Scientist: The target is acyl carrier protein from Bacteroidota: MNEEKLIEIVIEILKNAKKQIPANISMNMDLRNDLGLDSFNLAEMTVRIEDITGIDVFEAGVISTLQDAINRLK

The starting antibody Fv, numbered sequentially along each chain, is: VH: EVQLVESGGGLVQPGGSLRLSCAASGFDFDIRNMNWVRQAPGKGLEWVANINLDGSEKYYVDSVRGRFTISRDNAKNSLYLQMNSLRAEDTAVYYCARERFVPGDGIFSILAYWGQGTLVTVSS VL: DIQMTQSPSTLSASVGDRVTITCRASQSISSRLAWYQQKPRKAPKLLIYKASSLLSGVPSRFSGSGSGTEFTLTISSLQPDDFATYYCQQSYGFPWTFGGGTKVEIK

The predicted pose of the binder on its target:
């Protein structure tokens, strides 16, 4: 999984939740404060990422940004 | 590192009350469903209760329904079990357990992380 | 409620033995079954989920099989660290239920 796919997942989640999608999504954006993802959105995000990669990026530690998530994926 | 630390166990008389706490750290608590599982001395495991990530859905084993209340405070990263009208058969070690989502033919919830447990003894 | 019947309740074995533990559900639970290992005075430790998937870090001598109503946990060559009590657990429907446990003891 690469950055583009991760951003696509975020965009799909925001669309399905009927939330605003930022014009330019960068990897240093905060998942909650900048992207507006709530706890249900983040739970869906972890499931979608794990379904593709087999990796639960939220398994341990606190994840704040998209960069934090991609770093767990190597 | 993921840590779950239970507290609030102790000795109580039948009909009494206790409140168990589970302090969570090292993960995003508010995106995880949480569970209580108990084990009577020398006996097997019994699932007790489940609460979803925002506390809007709660489930209980029949033997505790109406007497126990599971709750959570996501601002404090804490899970609770309020136990009322305690009976001798409630004597057990109580474990806090965190679910992990697992992809497949539907989402499977598994109990991958457990605390050390807290002992509740209900005795005259 | 879904009853989980686990057998045997106690098993005596030697290091190097092949050990098989069986779990039967009172109704189909698809593959929504987990296996746990528990040592005295310790919390259970997840070994296998989805009936046959090993959790990362679990030794490959552990394997699980089955679907529907009948499930097995196999230890291909028992090691000293494997003397423990094992539990199956269904997550198909609330209330989630565990089997009665299988204590694996040194012979």
């Amino acid at each position: 999984m690469n950055e583009e796919k991760l951003i696509e997942i975020v965009i799909e989640i925001l669309k399905n939740a009927k939330k605003q999608i930022p014009a330019n999504i960068s990897m240093n954006m905060d998942l909650r404060n900048d992207l507006g993802l709530d706890s249900f959105n983040l739970a869906e995000m972890t499931v979608r990422i794990e379904d593709i990669t087999g990796i639960d990026v939220f398994e341990a530690g606190v994840i704040s940004t998209l960069q934090d998530a991609i770093n767990r994926l190597k | 590192e993921v840590q779950l630390v239970e507290s609030g166990g102790g000795l109580v008389q039948p009909g009494g009350s206790l409140r168990l706490s589970c302090a969570a750290s090292g993960f995003d608590f508010d995106i995880r469903n949480m569970n209580w599982v108990r084990q009577a001395p020398g006996k097997g495991l019994e699932w007790v209760a489940n609460i979803n990530l925002d506390g809007s859905e709660k489930y209980y084993v029949d033997s505790v329904r109406g007497r126990f209340t599971i709750s959570r405070d996501n601002a404090k990263n804490s899970l609770y079990l309020q136990m009322n009208s305690l009976r001798a058969e409630d004597t057990a070690v109580y474990y806090c357990a965190r679910e992990r989502f697992v992809p497949g033919d539907g989402i499977f919830s598994i109990l991958a992380y457990w605390g050390q447990g807290t002992l509740v003894t209900v005795s005259s | 409620d879904i009853q989980m019947t686990q057998s045997p309740s106690t098993l005596s074995a030697s290091v190097g033995d092949r050990v098989t533990i069986t779990c039967r559900a009172s109704q189909s639970i698809s593959s929504r079954l987990a296996w746990y290992q528990q040592k005295p005075r310790k919390a259970p430790k997840l070994l296998i989920y989805k009936a046959s998937s090993l959790l990362s870090g679990v030794p490959s001598r552990f394997s699980g099989s089955g679907s529907g109503t009948e499930f097995t946990l196999t230890i291909s060559s028992l090691q000293p660290d494997d003397f423990a009590t094992y539990y199956c657990q269904q997550s198909y429907g609330f209330p989630w239920t565990f089997g009665g446990g299988t204590k694996v003891e040194i012979k």

Colleague: All structures and outcomes here are model predictions, untested by experiment.

Scientist: What do VH D28F and I107P do? Asp28 forms a salt bridge with target Arg32, touches Val62 and hydrogen-bonds to the Ile63 backbone, while VH Ile107 touches target Val47.

Colleague: The pair is predicted to be harmless, with no clear gain, so the starting design remains the incumbent. VH Phe28 rests against target Phe58, Val62 and Ile63, and VH Pro107 makes no lasting contact. The new hydrophobic packing may offset the losses.

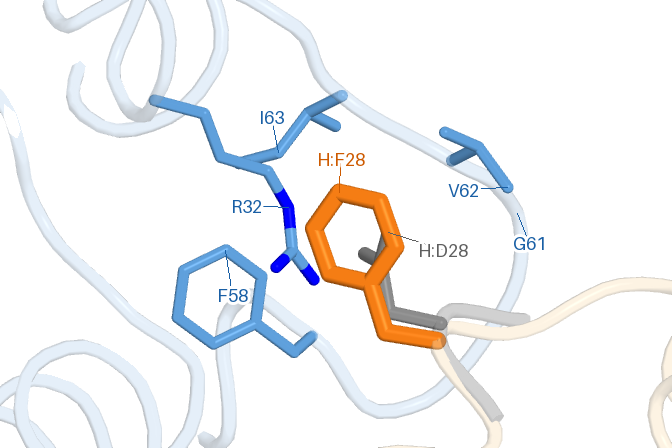
VH D28F near target Arg32, Phe58, Val62 and Ile63, with the old side chain gray, the new one orange and target residues blue. These views use one predicted model apiece and draw its polar contacts as dashes; the discussion ignores those that don't recur across predictions.

Scientist: And VH I31K with G104S? Ile31 nestles against target Ser39, Leu42 and Phe58; VH Gly104 grazes target Asp51.

Colleague: Predicted binding is much weaker, and no reliable pose emerges. Lysine may bring charge into a largely hydrophobic spot, though either edit could be responsible.

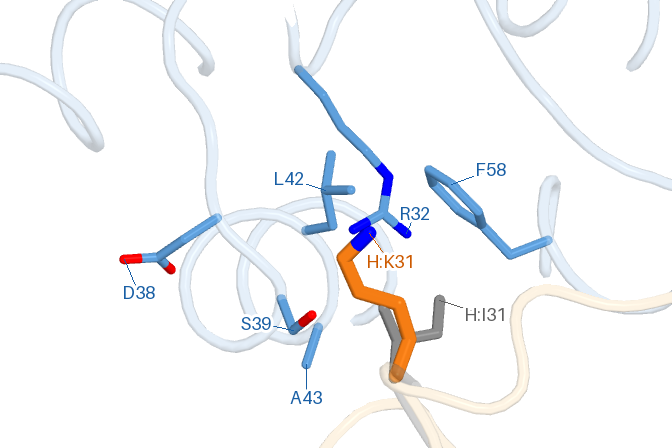
VH I31K, overlaid on the earlier pose, near target Ser39, Leu42 and Phe58.

Scientist: What about VH R32K and R98Y? VH Arg32 pairs with target Asp56, lies against Phe58 and hydrogen-bonds to its backbone. VH Arg98 bonds to the target's Glu59 backbone.

Colleague: The modelled interface deteriorates sharply, leaving the placement uncertain. Lysine keeps the charge, but neither replacement has arginine's guanidinium group, which probably suits this acidic loop and its backbone oxygens.

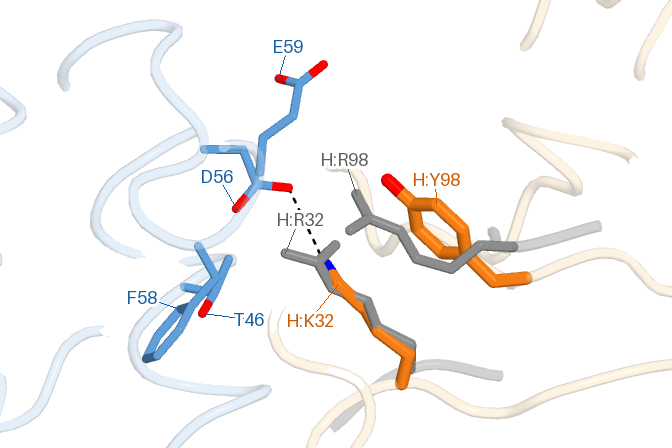
VH R32K and R98Y near target Asp56, Phe58 and Glu59.

Scientist: Take VH D28W with P103R. Asp28 has its contacts with target Arg32, Val62 and Ile63, and VH Pro103 sits against target Glu50 and Asp51.

Colleague: Predicted affinity is higher, and this variant becomes the incumbent. VH Trp28 spreads across target Arg32, Leu42, Phe58, Val62 and Ile63. VH Arg103 forms a salt bridge with target Asp51, and VH Arg100 gains a hydrogen bond to the target's Gly54 backbone. Broader packing and charge pairing could both contribute.

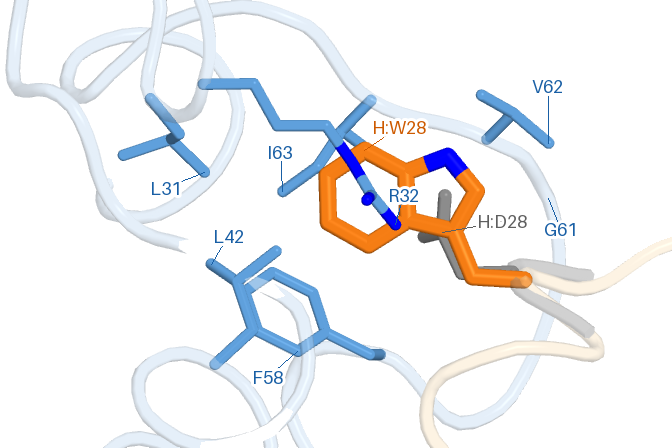
VH D28W near target Arg32, Leu42, Phe58, Val62 and Ile63.

Scientist: How do VH D30S and I31H fare? Asp30 pairs with target Arg32 and hydrogen-bonds to Ser39, beside VH Ile31 on the Leu42 and Phe58 patch.

Colleague: They are predicted to be very harmful, with no dependable pose. Serine gives up the charge and histidine is more polar than isoleucine, so both are plausible causes.

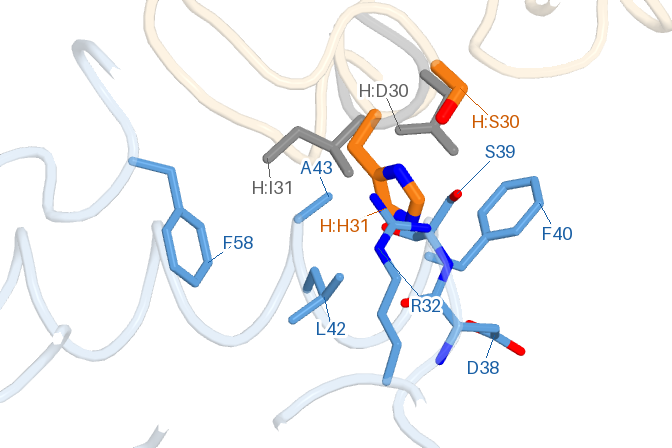
VH D30S and I31H, overlaid on the earlier pose, near target Arg32, Ser39, Leu42 and Phe58.

Scientist: Consider VH D30E and Y113F. Asp30 holds target Arg32 and Ser39, while VH Tyr113 leans on and hydrogen-bonds to target Glu59.

Colleague: The modelled interaction gets much weaker, and its geometry is unresolved. Both edits are conservative, but glutamate may reach too far, and phenylalanine lacks the hydrogen-bonding hydroxyl.

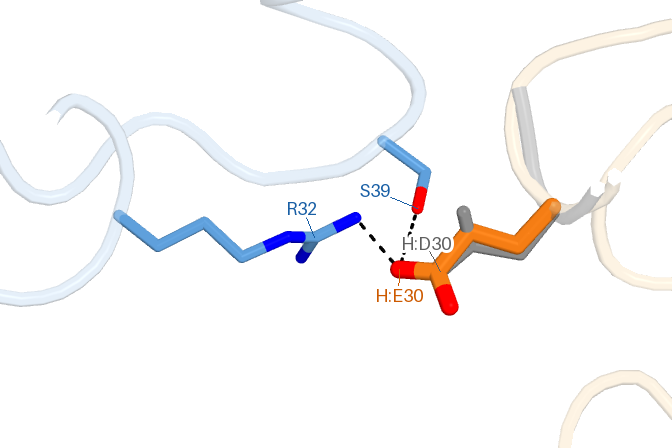
VH D30E near target Arg32 and Ser39.

Scientist: What of VH I31L and R98G? Ile31 touches target Ser39, Leu42 and Phe58; VH Arg98 bonds to the target's Glu59 backbone.

Colleague: Predicted affinity is far lower, without a trustworthy pose. Glycine removes the bonding side chain, and leucine's different branching may fit poorly.

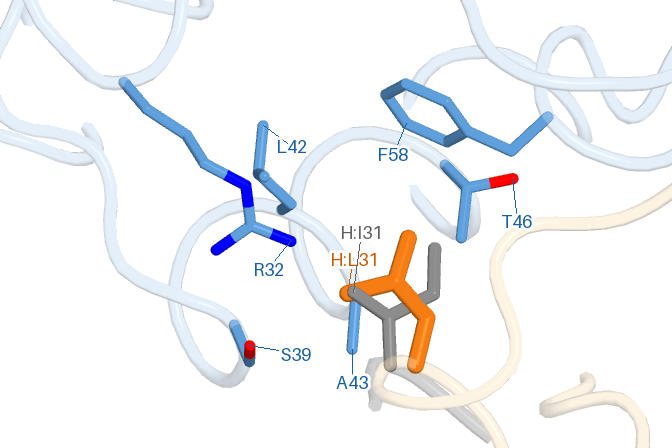
VH I31L near target Ser39, Leu42 and Phe58.

Scientist: Suppose VH I31L, at that same patch, comes with R100E. VH Arg100 pairs with target Glu50, bonds to the Gly54 backbone and touches Asp56.

Colleague: Predicted binding is again much weaker, with no settled placement. Glutamate would probably be repelled by those acidic residues, so leucine's own effect remains unknown.

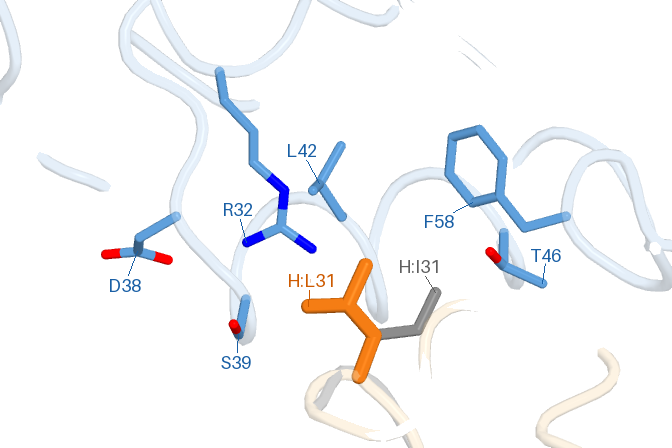
VH I31L, overlaid on the earlier pose, near target Ser39, Leu42 and Phe58.

Scientist: How about VH D30Y and F101Q? Asp30 engages target Arg32 and Ser39, and VH Phe101 rests on target Val47.

Colleague: The modelled interface deteriorates, so the incumbent stays. VH Tyr30 touches both Arg32 and Ser39 and hydrogen-bonds to the arginine, but the salt bridge is gone. VH Gln101 only brushes Val47. Losing the charge pair may be the cost, though the edits aren't separated.

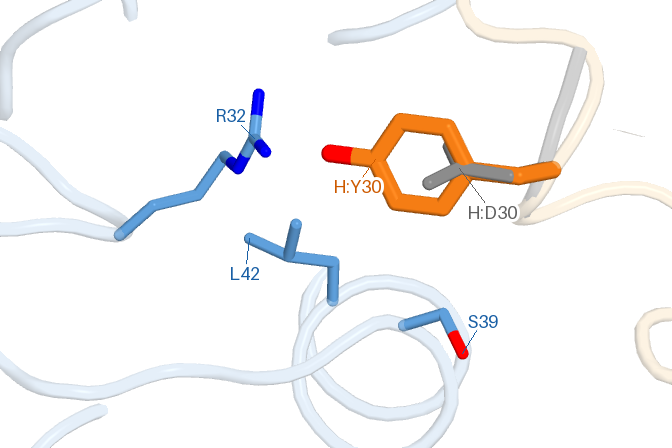
VH D30Y near target Arg32, Ser39 and Leu42.

Scientist: And VH F101R with V102I? Phe101 lies on target Val47, while VH Val102 hardly reaches target Glu50.

Colleague: The pair is predicted to be helpful and joins the incumbent. VH Arg101 only skims Val47, VH Ile102 remains marginal at Glu50, and VH Ile107 loses its Val47 contact. These contacts don't explain the gain; extra positive charge near an acidic surface is one possibility.

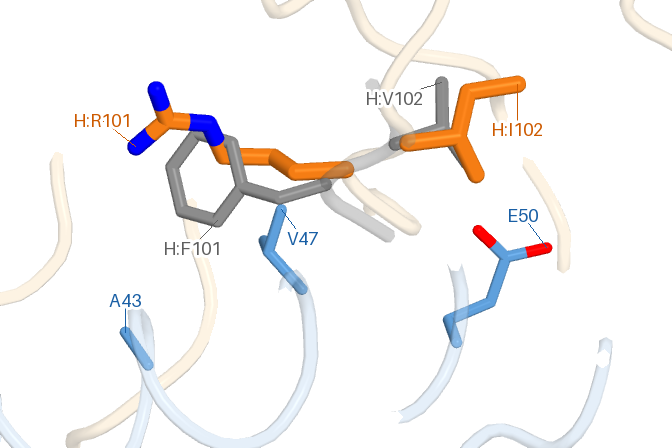
VH F101R and V102I near target Ala43, Val47 and Glu50.

Scientist: What happens with VH I31T and I102H? Ile31 meets target Ser39, Leu42 and Phe58, and VH Ile102 grazes target Glu50.

Colleague: The modelled interaction gets far weaker, and no pose is convincing. Threonine keeps the branching but is smaller and polar, which may spoil the packing. Histidine could also contribute.

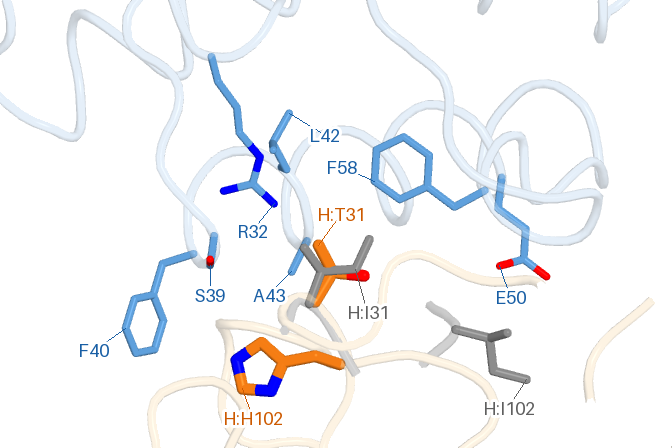
VH I31T and I102H near target Ser39, Leu42, Glu50 and Phe58.

Scientist: Take VH F27L and R103G. Phe27 lightly touches target Phe58, Glu59 and Gly61; VH Arg103 lies against target Asp51.

Colleague: Predicted affinity is much lower, and the arrangement is uncertain. Glycine removes a positive side chain and may loosen CDR-H3, while leucine may support CDR-H1 less well.

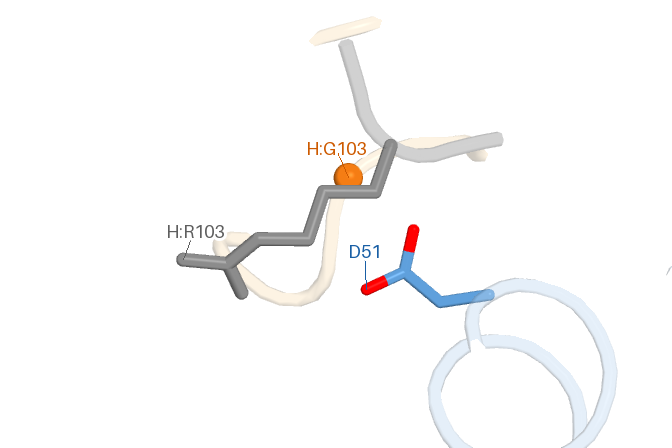
VH R103G near target Asp51.

Scientist: What about VH F27P and Y113I? Phe27 skirts the target's Phe58 to Gly61 stretch, and VH Tyr113 bonds to target Glu59.

Colleague: They are predicted to be very harmful. VH Pro27 touches target Val62, but VH Ile113 has no stable partner. VH Val2 leaves target Ala60, VH Gly26 loses its backbone bond to target Gly61, and VH Arg98 loses a salt bridge with target Asp56. The grip on this whole loop appears to slip.

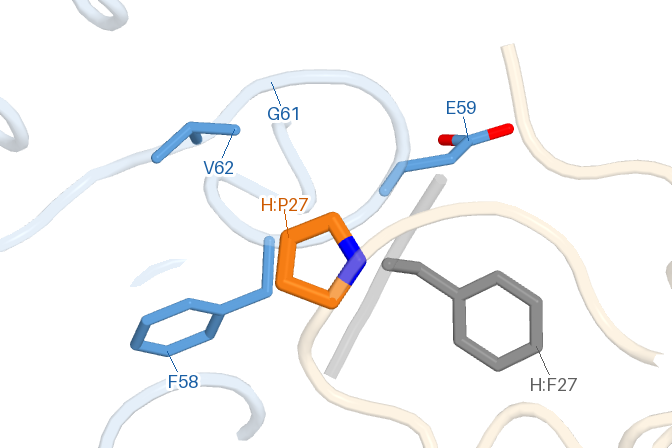
VH F27P near target Phe58, Glu59, Gly61 and Val62.

Scientist: And VH F27E with R100N? Phe27 borders that loop, while VH Arg100 holds target Glu50 and the Gly54 backbone.

Colleague: Predicted binding is far weaker. VH Glu27 meets target Val62, and VH Asn100 merely brushes target Asp56 and Glu59. The VH Gly26 backbone bond disappears, and VH Trp28 leaves target Arg32 and Leu42. A lost charge pair and a shifted CDR-H1 may both matter.

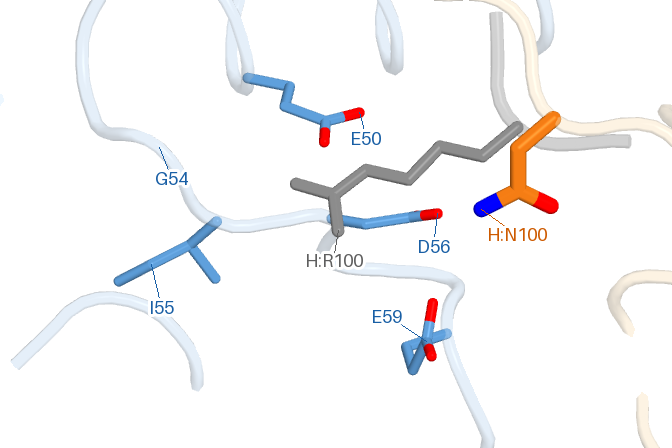
VH R100N near target Glu50, Gly54, Asp56 and Glu59.

Scientist: How do VH G26D and F27L compare? Gly26 bonds backbone to backbone with target Gly61, next to VH Phe27's light contacts.

Colleague: The modelled interface deteriorates badly. VH Asp26 loses that bond and grazes target Phe58, while VH Leu27 touches target Val62. VH Tyr113 switches from target Glu59 to Asp56, and VH Val2 and Arg98 lose their Ala60 and Asp56 contacts. Glycine and phenylalanine may shape CDR-H1 for a close approach.

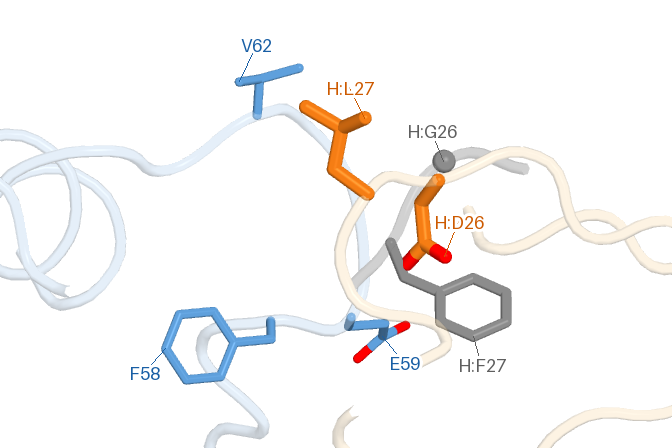
VH G26D and F27L near target Phe58, Glu59 and Val62, with the old binder overlaid on the new pose.

Scientist: What do VH W28Y and R103Y do? Trp28 covers target Arg32, Leu42, Phe58 and Ile63, and VH Arg103 touches target Asp51.

Colleague: Predicted affinity is much lower, with no reliable pose. Tyrosine offers less hydrophobic surface at 28 and no positive charge at 103; either could matter.

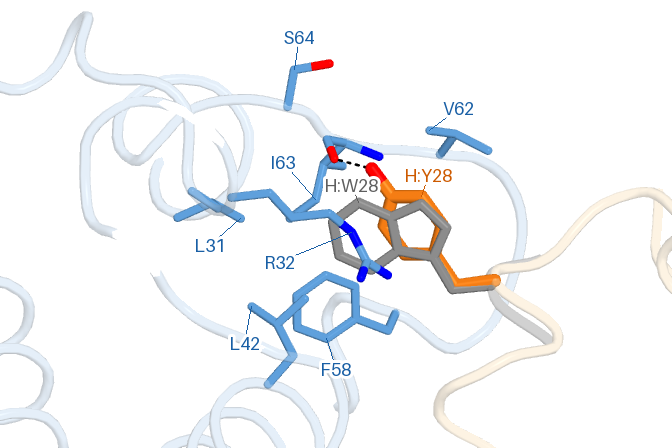
VH W28Y near target Arg32, Leu42, Phe58 and Ile63.

Scientist: Which design comes out best?

Colleague: The incumbent with VH D28W, F101R, V102I and P103R. Its predicted binding is much stronger than the starting design's, and its interface is modelled with confidence. Its sequence is: VH: EVQLVESGGGLVQPGGSLRLSCAASGFWFDIRNMNWVRQAPGKGLEWVANINLDGSEKYYVDSVRGRFTISRDNAKNSLYLQMNSLRAEDTAVYYCARERRIRGDGIFSILAYWGQGTLVTVSS VL: DIQMTQSPSTLSASVGDRVTITCRASQSISSRLAWYQQKPRKAPKLLIYKASSLLSGVPSRFSGSGSGTEFTLTISSLQPDDFATYYCQQSYGFPWTFGGGTKVEIK

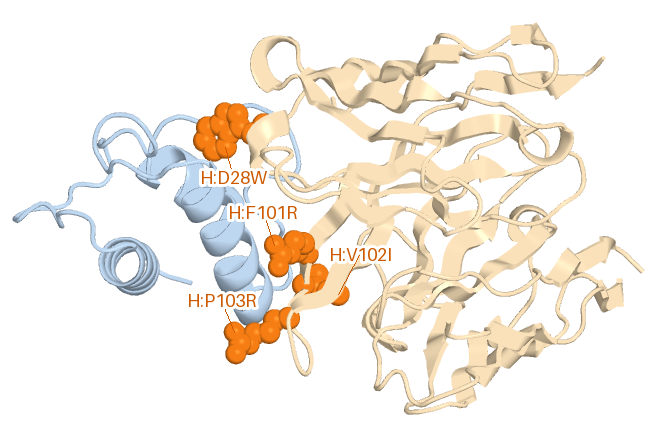
The final complex, with the target pale blue, the binder pale orange and the changed side chains as orange spheres.

Scientist: So what does this target want from a binder?

Colleague: The predictions favor an interface carried by VH. The target's Leu42, Phe58 and Ile63 patch suits a large aromatic, tryptophan, at VH 28, with isoleucine at 31. VH Asp30 complements target Arg32 and Ser39. The acidic stretch from target Glu50 to Glu59 suits arginines at VH 32, 98, 100 and 103, plus VH Tyr113's hydroxyl. VH Gly26 and Phe27 seem to preserve the backbone contact with target Gly61, whereas packing on target Val47 looks dispensable.

They argue against removing those arginines, putting acid opposite target Glu50, reshaping CDR-H1, or assuming that conservative swaps at VH 30, 31 and 32 are safe. Since every variant pairs edits, each single-position preference remains an inference.